Mutating a helical minibinder against a DUF4911 protein

The target is a bacterial DUF4911 domain-containing protein: MSLRHGSSPGNDVNAGKDMSREATVLFCCHLAPRNICLLRFLLEGYDGLATMTTVSAAAGLVYCLASGGQGESLRRLLEDFSAEGLIYSFVRVNAFELRRCLLN

The starting binder, our first baseline, is: NDYLFNFKKAKKLFKKRIKEAKELLKSIEKSKIFENFEKMGEEIIKTTDKNDEESLKKASEELMLLALAIEIAKEREEKKKKN

Co-folded model of the target and the binder:
């Protein structure tokens, strides 16, 4: 009988540290600049869901990188936030495209 | 000064929202989310320099935003529970 809810059933993946690549799920979000901190708090509250990086605070552009396996959960969260008006819009981008935007 | 008063008001709101969220959402998974919010707010409170007006202003703004984040997350988690 398994007694541990919330425990990952798999053995830890950190033992090898050289993990197979996880699919990258990355969203670019546009929001009012005043809401950037609010979005950051929300994402941090959902620990293990995503990492936020601010592209332009003045323009209200951030990206949210989902943790491995959390892409659908992050998408649903961002859909909820868009419906509530916390963000104006979001779009999935690939990591290569985003790196070129940030480097330019 | 008004900054200290505003900081104390924001702190009270944050603590109220945390308590309400934890009482309404007794699931261990949902409790983890609000434990994270609680840690964030307590760190803001702990690191606030009450003799520095800019520190008080920043902390007040952050605590008010955190209280709003807690309410948003609470409402979202409540809707998921009702499905």
């Amino acid at each position: 009988m398994s007694l541990r809810h919330g425990s990952s059933p798999g053995n830890d993946v950190n033992a090898g540290k050289d993990m197979s690549r996880e699919a990258t799920v990355l969203f670019c979000c546009h929001l009012a600049p005043r809401n950037i901190c609010l979005l950051r708090f929300l994402l941090e509250g959902y620990d293990g869901l995503a990492t936020m990086t601010t592209v332009s605070a003045a323009a209200g552009l951030v990206y949210c990188l989902a943790s491995g396996g959390q892409g659908e959960s992050l998408r649903r969260l961002l859909e909820d936030f868009s419906a509530e008006g916390l963000i104006y819009s979001f779009v999935r981008v690939n990591a290569f495209e985003l790196r070129r935007c940030l480097l330019n | 000064n008004d900054y200290l008063f505003n900081f104390k008001k924001a702190k009270k709101l944050f603590k109220k929202r945390i308590k309400e969220a934890k009482e309404l959402l007794k699931s261990i998974e949902k409790s983890k989310i609000f434990e994270n919010f609680e840690k964030m707010g307590e760190e803001i409170i702990k690191t606030t320099d009450k003799n520095d007006e800019e520190s008080l202003k920043k902390a007040s703004e952050e605590l008010m935003l955190l209280a709003l984040a807690i309410e948003i997350a609470k409402e979202r988690e409540e809707k998921k529970k009702k499905n």

The structures and binding effects that follow may be plausible, but all are computed rather than measured.

What happens if the binder receives Ser55→Asp and Arg76→Lys? Ser55 has no steady target contact, while Arg76 hydrogen-bonds to the target's Tyr46, lies against its Leu77 and forms a salt bridge with its Asp80. The pair is predicted to be very damaging, and no reliable complex emerges. Lysine keeps the charge but may not span Tyr46 and Asp80 as arginine does, though Asp55 could also be responsible.

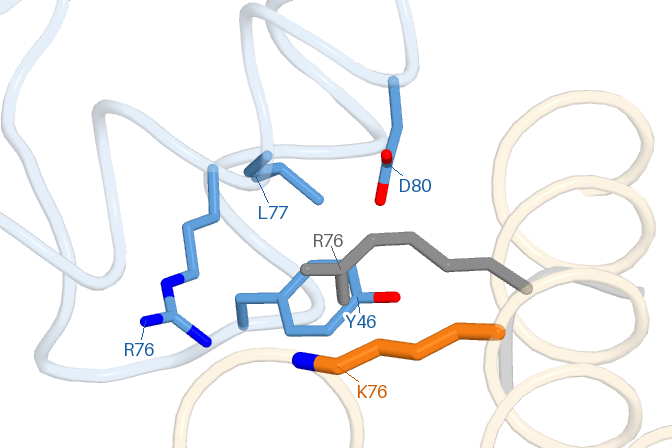
Arg76→Lys on the baseline pose near target Tyr46, Arg76, Leu77 and Asp80, with the old side chain gray, the new orange and target residues blue. The close-ups each come from a single predicted structure, whose polar contacts are dashed; the text follows the consensus of the predictions, so the two can differ.

And if the same binder arginine changes alone, through Arg76→Pro? The variant is far less likely to bind, by the model, which cannot place it with confidence. Proline offers neither charge nor hydrogen-bond donor, and probably distorts the third helix.

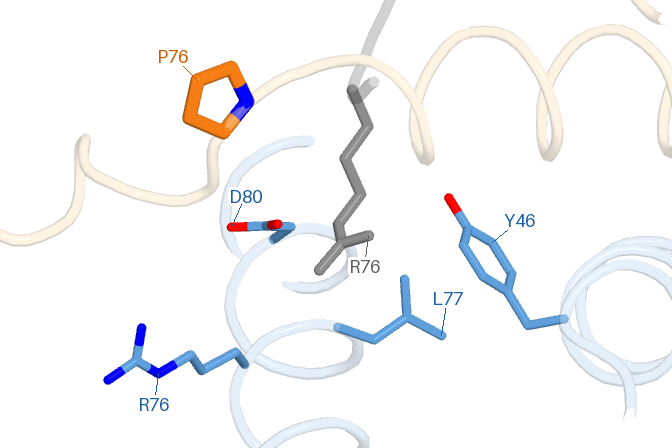
Arg76→Pro on the baseline pose, near target Tyr46, Leu77 and Asp80.

How does Leu66→Ile fare, where the binder's leucine rests on target Phe41? It is predicted to diminish binding sharply, leaving no trustworthy pose. The residues are isomers, but isoleucine branches next to the backbone and may fit both the helix and the ring less well.

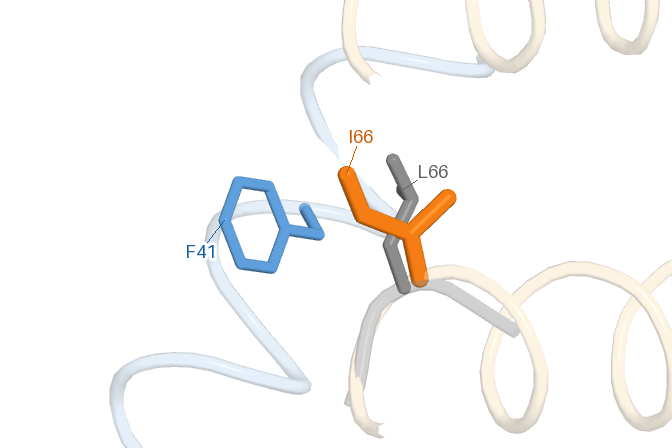
Leu66→Ile beside target Phe41.

What about Ile33→Val with Glu77→Leu? The binder's Ile33 packs against target Tyr46, and its Glu77 hydrogen-bonds to that tyrosine. Together the mutations are predicted to be very harmful, and the docking becomes uncertain. Valine has less reach and leucine cannot make the bond, so either could loosen the hold on Tyr46.

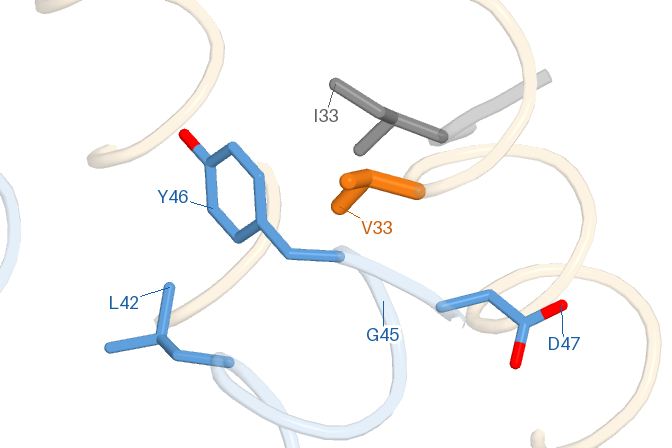
Ile33→Val on the baseline pose, near target Gly45 and Tyr46.

What follows from Ala69→Tyr, at a binder alanine touching target Leu42? A steep drop in binding is predicted, with no credible pose. The ring probably needs more room than the two helices leave between them.

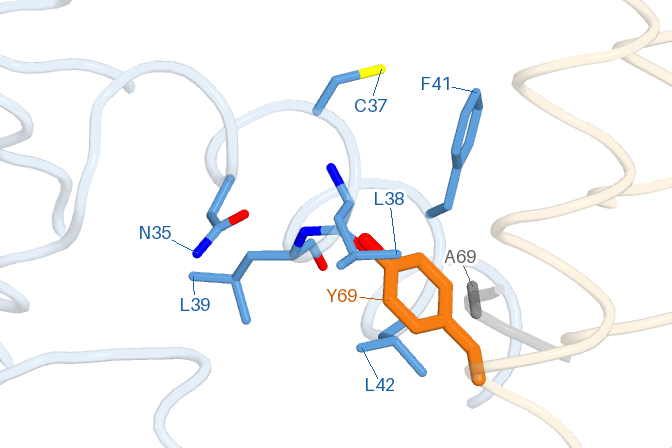
Ala69→Tyr on the baseline pose, near target Leu38, Phe41 and Leu42.

How does the binder respond to Ile33→Leu, at its contact with target Tyr46? The mutation is predicted to be helpful, and this variant becomes the baseline. Leu33 keeps Tyr46 and also reaches the target's Gly45. Branching farther from the backbone may let it cover the surface that glycine leaves exposed.

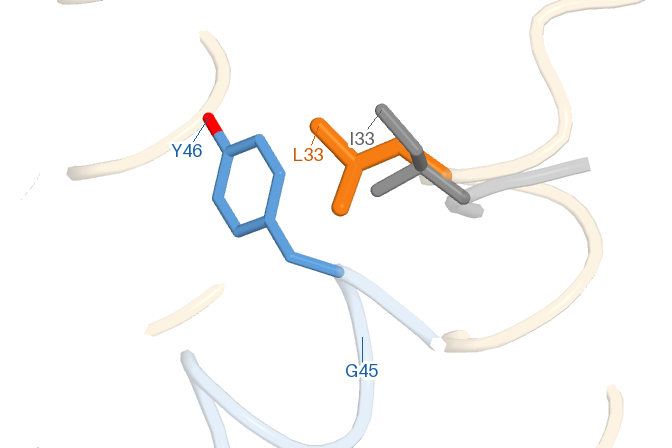
Ile33→Leu beside target Gly45 and Tyr46.

What do Ile72→Met and Arg76→Val do together? The binder's Ile72 touches target Leu38 and Leu42, and its Arg76 engages Tyr46, Leu77 and Asp80. By the model, binding becomes much less likely and no dependable pose remains. Losing the salt bridge is a plausible cause, but methionine's part cannot be separated.

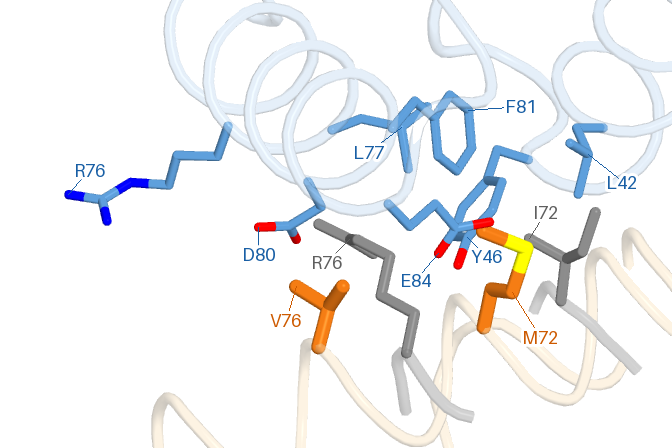
Ile72→Met and Arg76→Val on the baseline pose, near target Leu42, Tyr46, Asp80 and Phe81.

What is the effect of Asn36→His? The binder's asparagine sits against target Gly45 and hydrogen-bonds to its backbone. The change is predicted to be strongly damaging. His36 still touches Gly45 but trades the backbone bond for contact and a hydrogen bond with target Asp47, while binder Ile44 gains target Phe41. These contacts do not readily explain the drop.

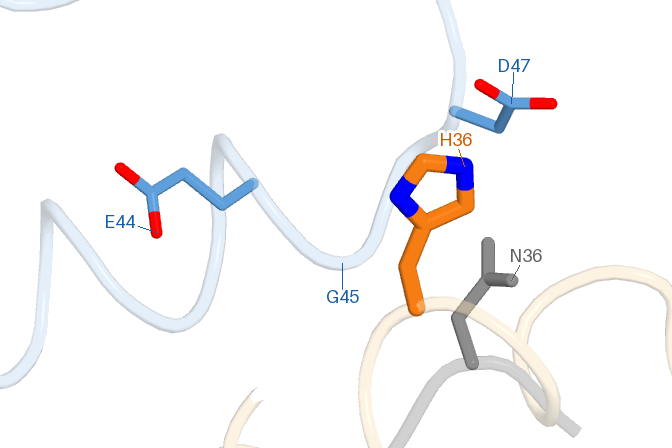
Asn36→His beside target Glu44, Gly45 and Asp47.

What comes of Leu66→Val with Ile72→Val? These binder residues cover target Phe41 and the Leu38–Leu42 pair, respectively. The variant is predicted to diminish binding greatly and finds no convincing placement. Shortening both side chains probably leaves gaps in the hydrophobic packing.

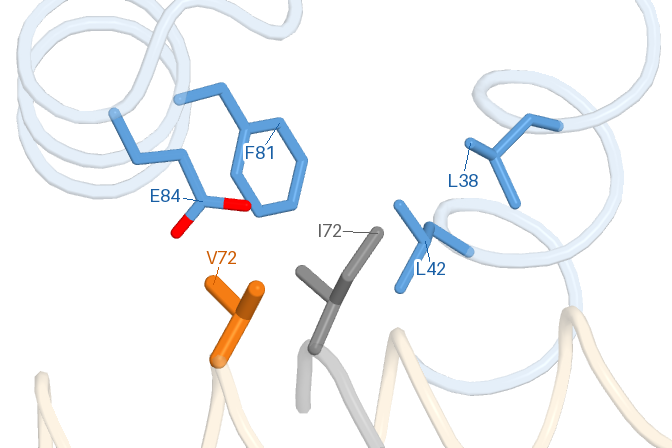
Ile72→Val on the baseline pose, near target Leu38, Leu42 and Phe81.

How about Leu33→Phe with Arg76→Met? The binder's Leu33 lies on target Gly45 and Tyr46, and its Arg76 links Tyr46 with Asp80. The prediction is of serious harm, with no well-defined complex. Methionine mimics arginine's greasy stem but lacks its charged tip, and phenylalanine may add crowding.

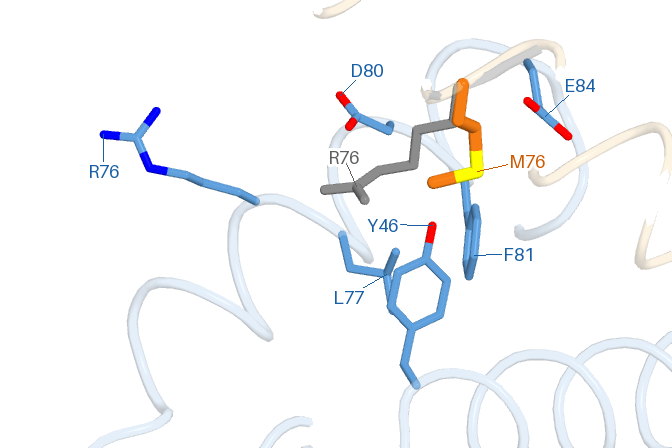
Arg76→Met on the baseline pose, near target Tyr46, Leu77 and Asp80.

What does Ala69→Glu do to the binder's contact with target Leu42? This variant is far less likely to bind, by the model, and its position is unresolved. Like tyrosine, glutamate may be too large here, and it would also bury a charge among hydrophobic residues.

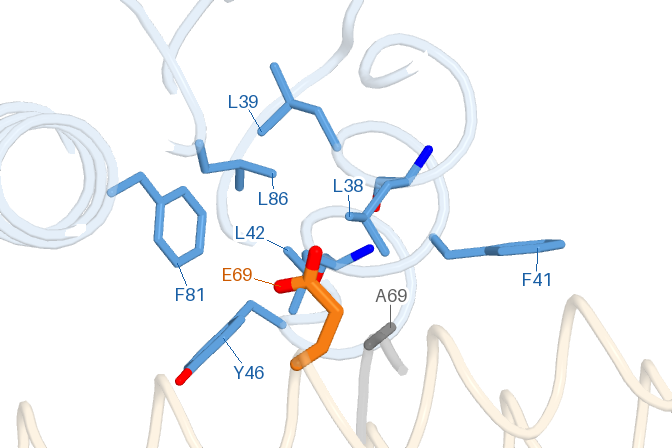
Ala69→Glu on the baseline pose, near target Leu38, Phe41 and Leu42.

Where does Asn36→His with Leu68→Glu lead? The binder's Asn36 bonds to the backbone of target Gly45, and its Leu68 touches target Leu38. The combination is predicted to be advantageous, and both mutations enter the baseline. His36 contacts Gly45 and Asp47 and bonds to the backbone of target Glu44, Glu68 still touches Leu38, and binder Ile44 gains Phe41. Since His36 alone fared badly, Glu68 makes the difference in this background. Perhaps its stem packs while its charge faces water, but the contacts leave the reason open.

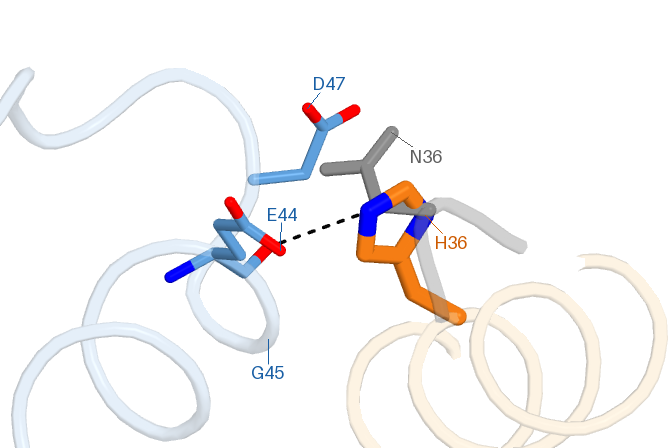
Asn36→His beside target Glu44, Gly45 and Asp47.

What results from Leu65→Asn and Glu75→Lys? The binder's Leu65 touches target Cys37 and Phe41, whereas Glu75 has no lasting partner on the target. The pair is predicted to boost binding, and both are carried forward. Asn65 keeps the same neighbors and Lys75 makes no steady contact. Binder Ile72 shifts from target Leu38 to Phe81, binder Glu77 now also packs against Tyr46, and His36 loses its bond to Glu44. The binder may be settling into a better fit, though neither mutation can be credited alone.

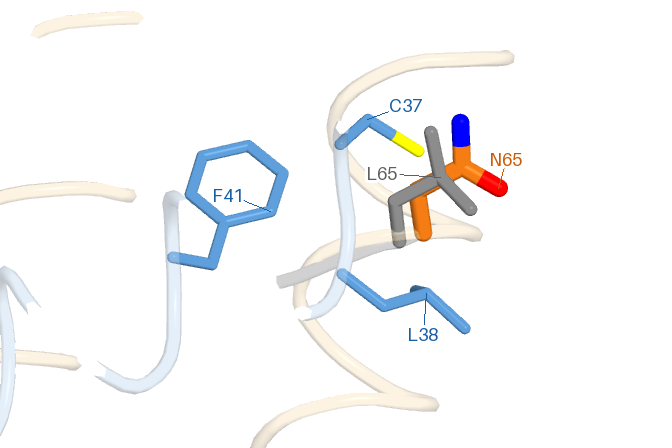
Leu65→Asn beside target Cys37, Leu38 and Phe41.

What if Glu68→Ile accompanies Ala69→Gly? These binder positions meet target Leu38 and Leu42, respectively. The variant is predicted to be very harmful, with no reliable pose. Glycine removes the methyl contact and tends to weaken helices, while isoleucine undoes the polar change at 68. Either may matter.

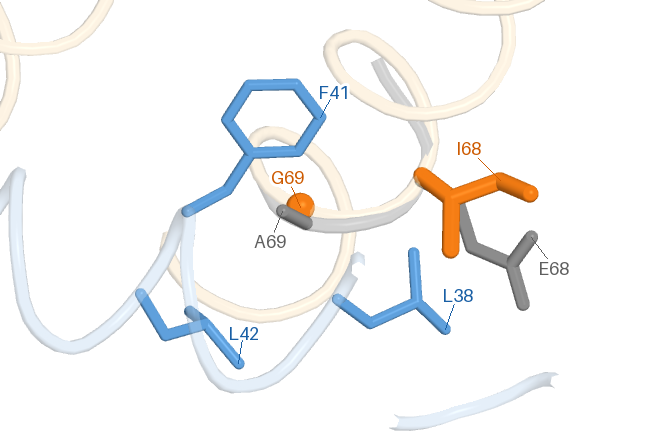
Glu68→Ile and Ala69→Gly on the baseline pose, near target Leu38, Phe41 and Leu42.

How do Leu33→Met and Glu62→His perform? The binder's Leu33 covers target Gly45 and Tyr46, and its Glu62 only grazes Phe41. Binding is much less likely, by the model. Met33 retains both contacts and His62 brushes Cys37 and Phe41, but binder Phe37 loses Leu42, Ile72 loses Phe81, and Glu77 loses its hydrogen bond to Tyr46. A small shift of the whole binder may be responsible.

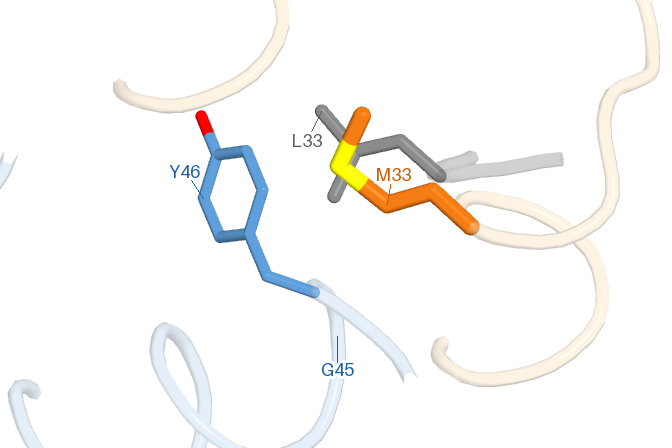
Leu33→Met beside target Gly45 and Tyr46.

What happens with Ala73→Val and Glu77→Leu? The binder's Ala73 lightly touches target Leu42 and Tyr46, and its Glu77 both bonds to and rests on Tyr46. Heavy damage is predicted, and the model finds no secure arrangement. Valine may crowd the site, and leucine again removes the hydrogen bond.

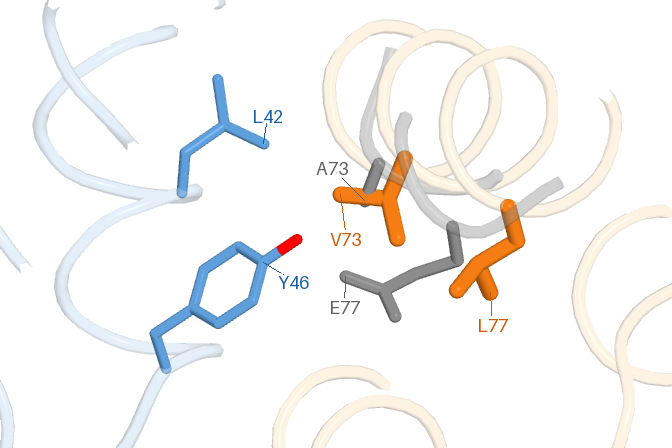
Ala73→Val and Glu77→Leu on the baseline pose, near target Leu42 and Tyr46.

How does Ile44→Trp play out, where the binder meets target Phe41? It is predicted to diminish binding severely, with no believable pose. Aromatic rings can stack, but tryptophan is probably too bulky beside the binder residues already surrounding Phe41.

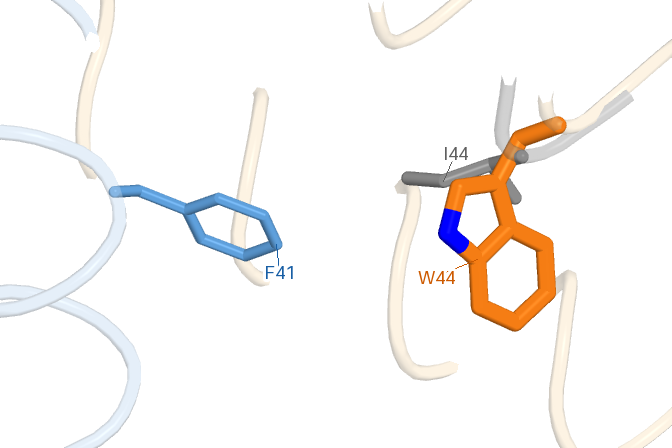
Ile44→Trp on the baseline pose, near target Phe41.

What about Phe37→Tyr with Arg76→Phe? The binder's Phe37 lies against target Leu42 and Gly45, and its Arg76 holds Tyr46, Leu77 and Asp80. The pair is predicted to be highly damaging. Tyr37 keeps its contacts and adds a hydrogen bond to the Leu42 backbone. Phe76 still touches Leu77 and Asp80 but makes neither the salt bridge nor the Tyr46 bond, and binder Glu77 stops packing on Tyr46. The polar losses probably outweigh the new bond.

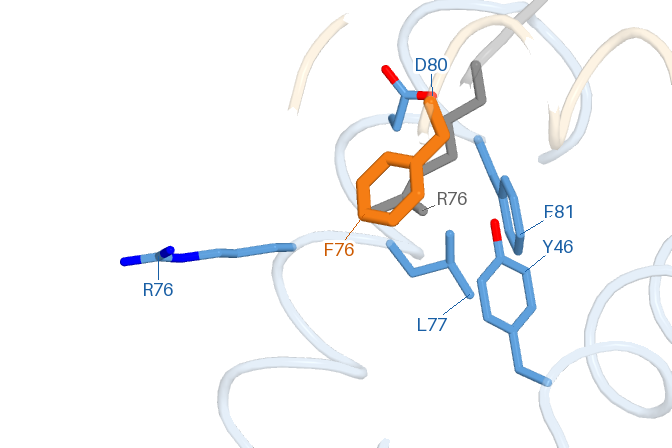
Arg76→Phe beside target Tyr46, Leu77, Asp80 and Phe81.

The best design carries Ile33→Leu, Asn36→His, Leu65→Asn, Leu68→Glu and Glu75→Lys. It has a confidently modelled interface and is predicted to be far more likely to bind than the start: NDYLFNFKKAKKLFKKRIKEAKELLKSIEKSKLFEHFEKMGEEIIKTTDKNDEESLKKASEELMNLAEAIEIAKKREEKKKKN

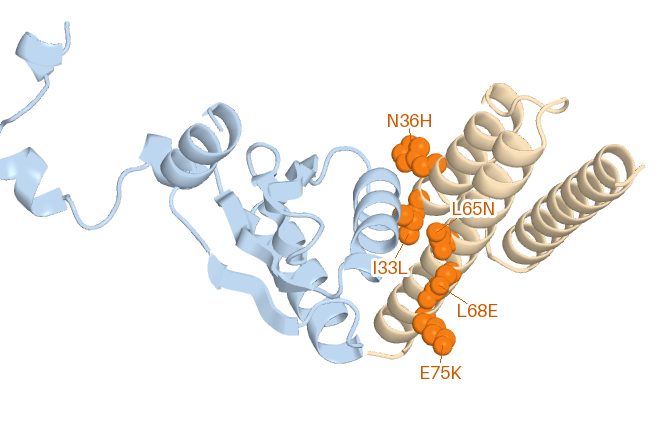
The final complex, with the target pale blue, the binder pale orange and the mutated side chains as orange spheres.

The predictions favor closely fitted nonpolar side chains over the target's Phe41, Leu42 and Phe81, supplied by binder Phe37, Ile44, Leu66, Ala69 and Ile72. Position 69 does best as alanine, and even isoleucine is a poor substitute for Leu66. Around target Glu44, Gly45 and Tyr46, the favored design places Met40 and Leu33, with His36 bonding to the Gly45 backbone in the final model.

They also favor keeping binder Arg76, which reaches target Tyr46 and Asp80, and Glu77, which bonds to Tyr46. Every variant replacing either fared much worse, although most carried another mutation. Polar residues are accepted at 65 and 68, beside target Cys37 and Leu38, and His36 is supported only together with Glu68. The predictions argue against bulk at 44, bulk or charge at 69, proline at 76, and exchanging the polar links to Tyr46 and Asp80 for purely hydrophobic contact.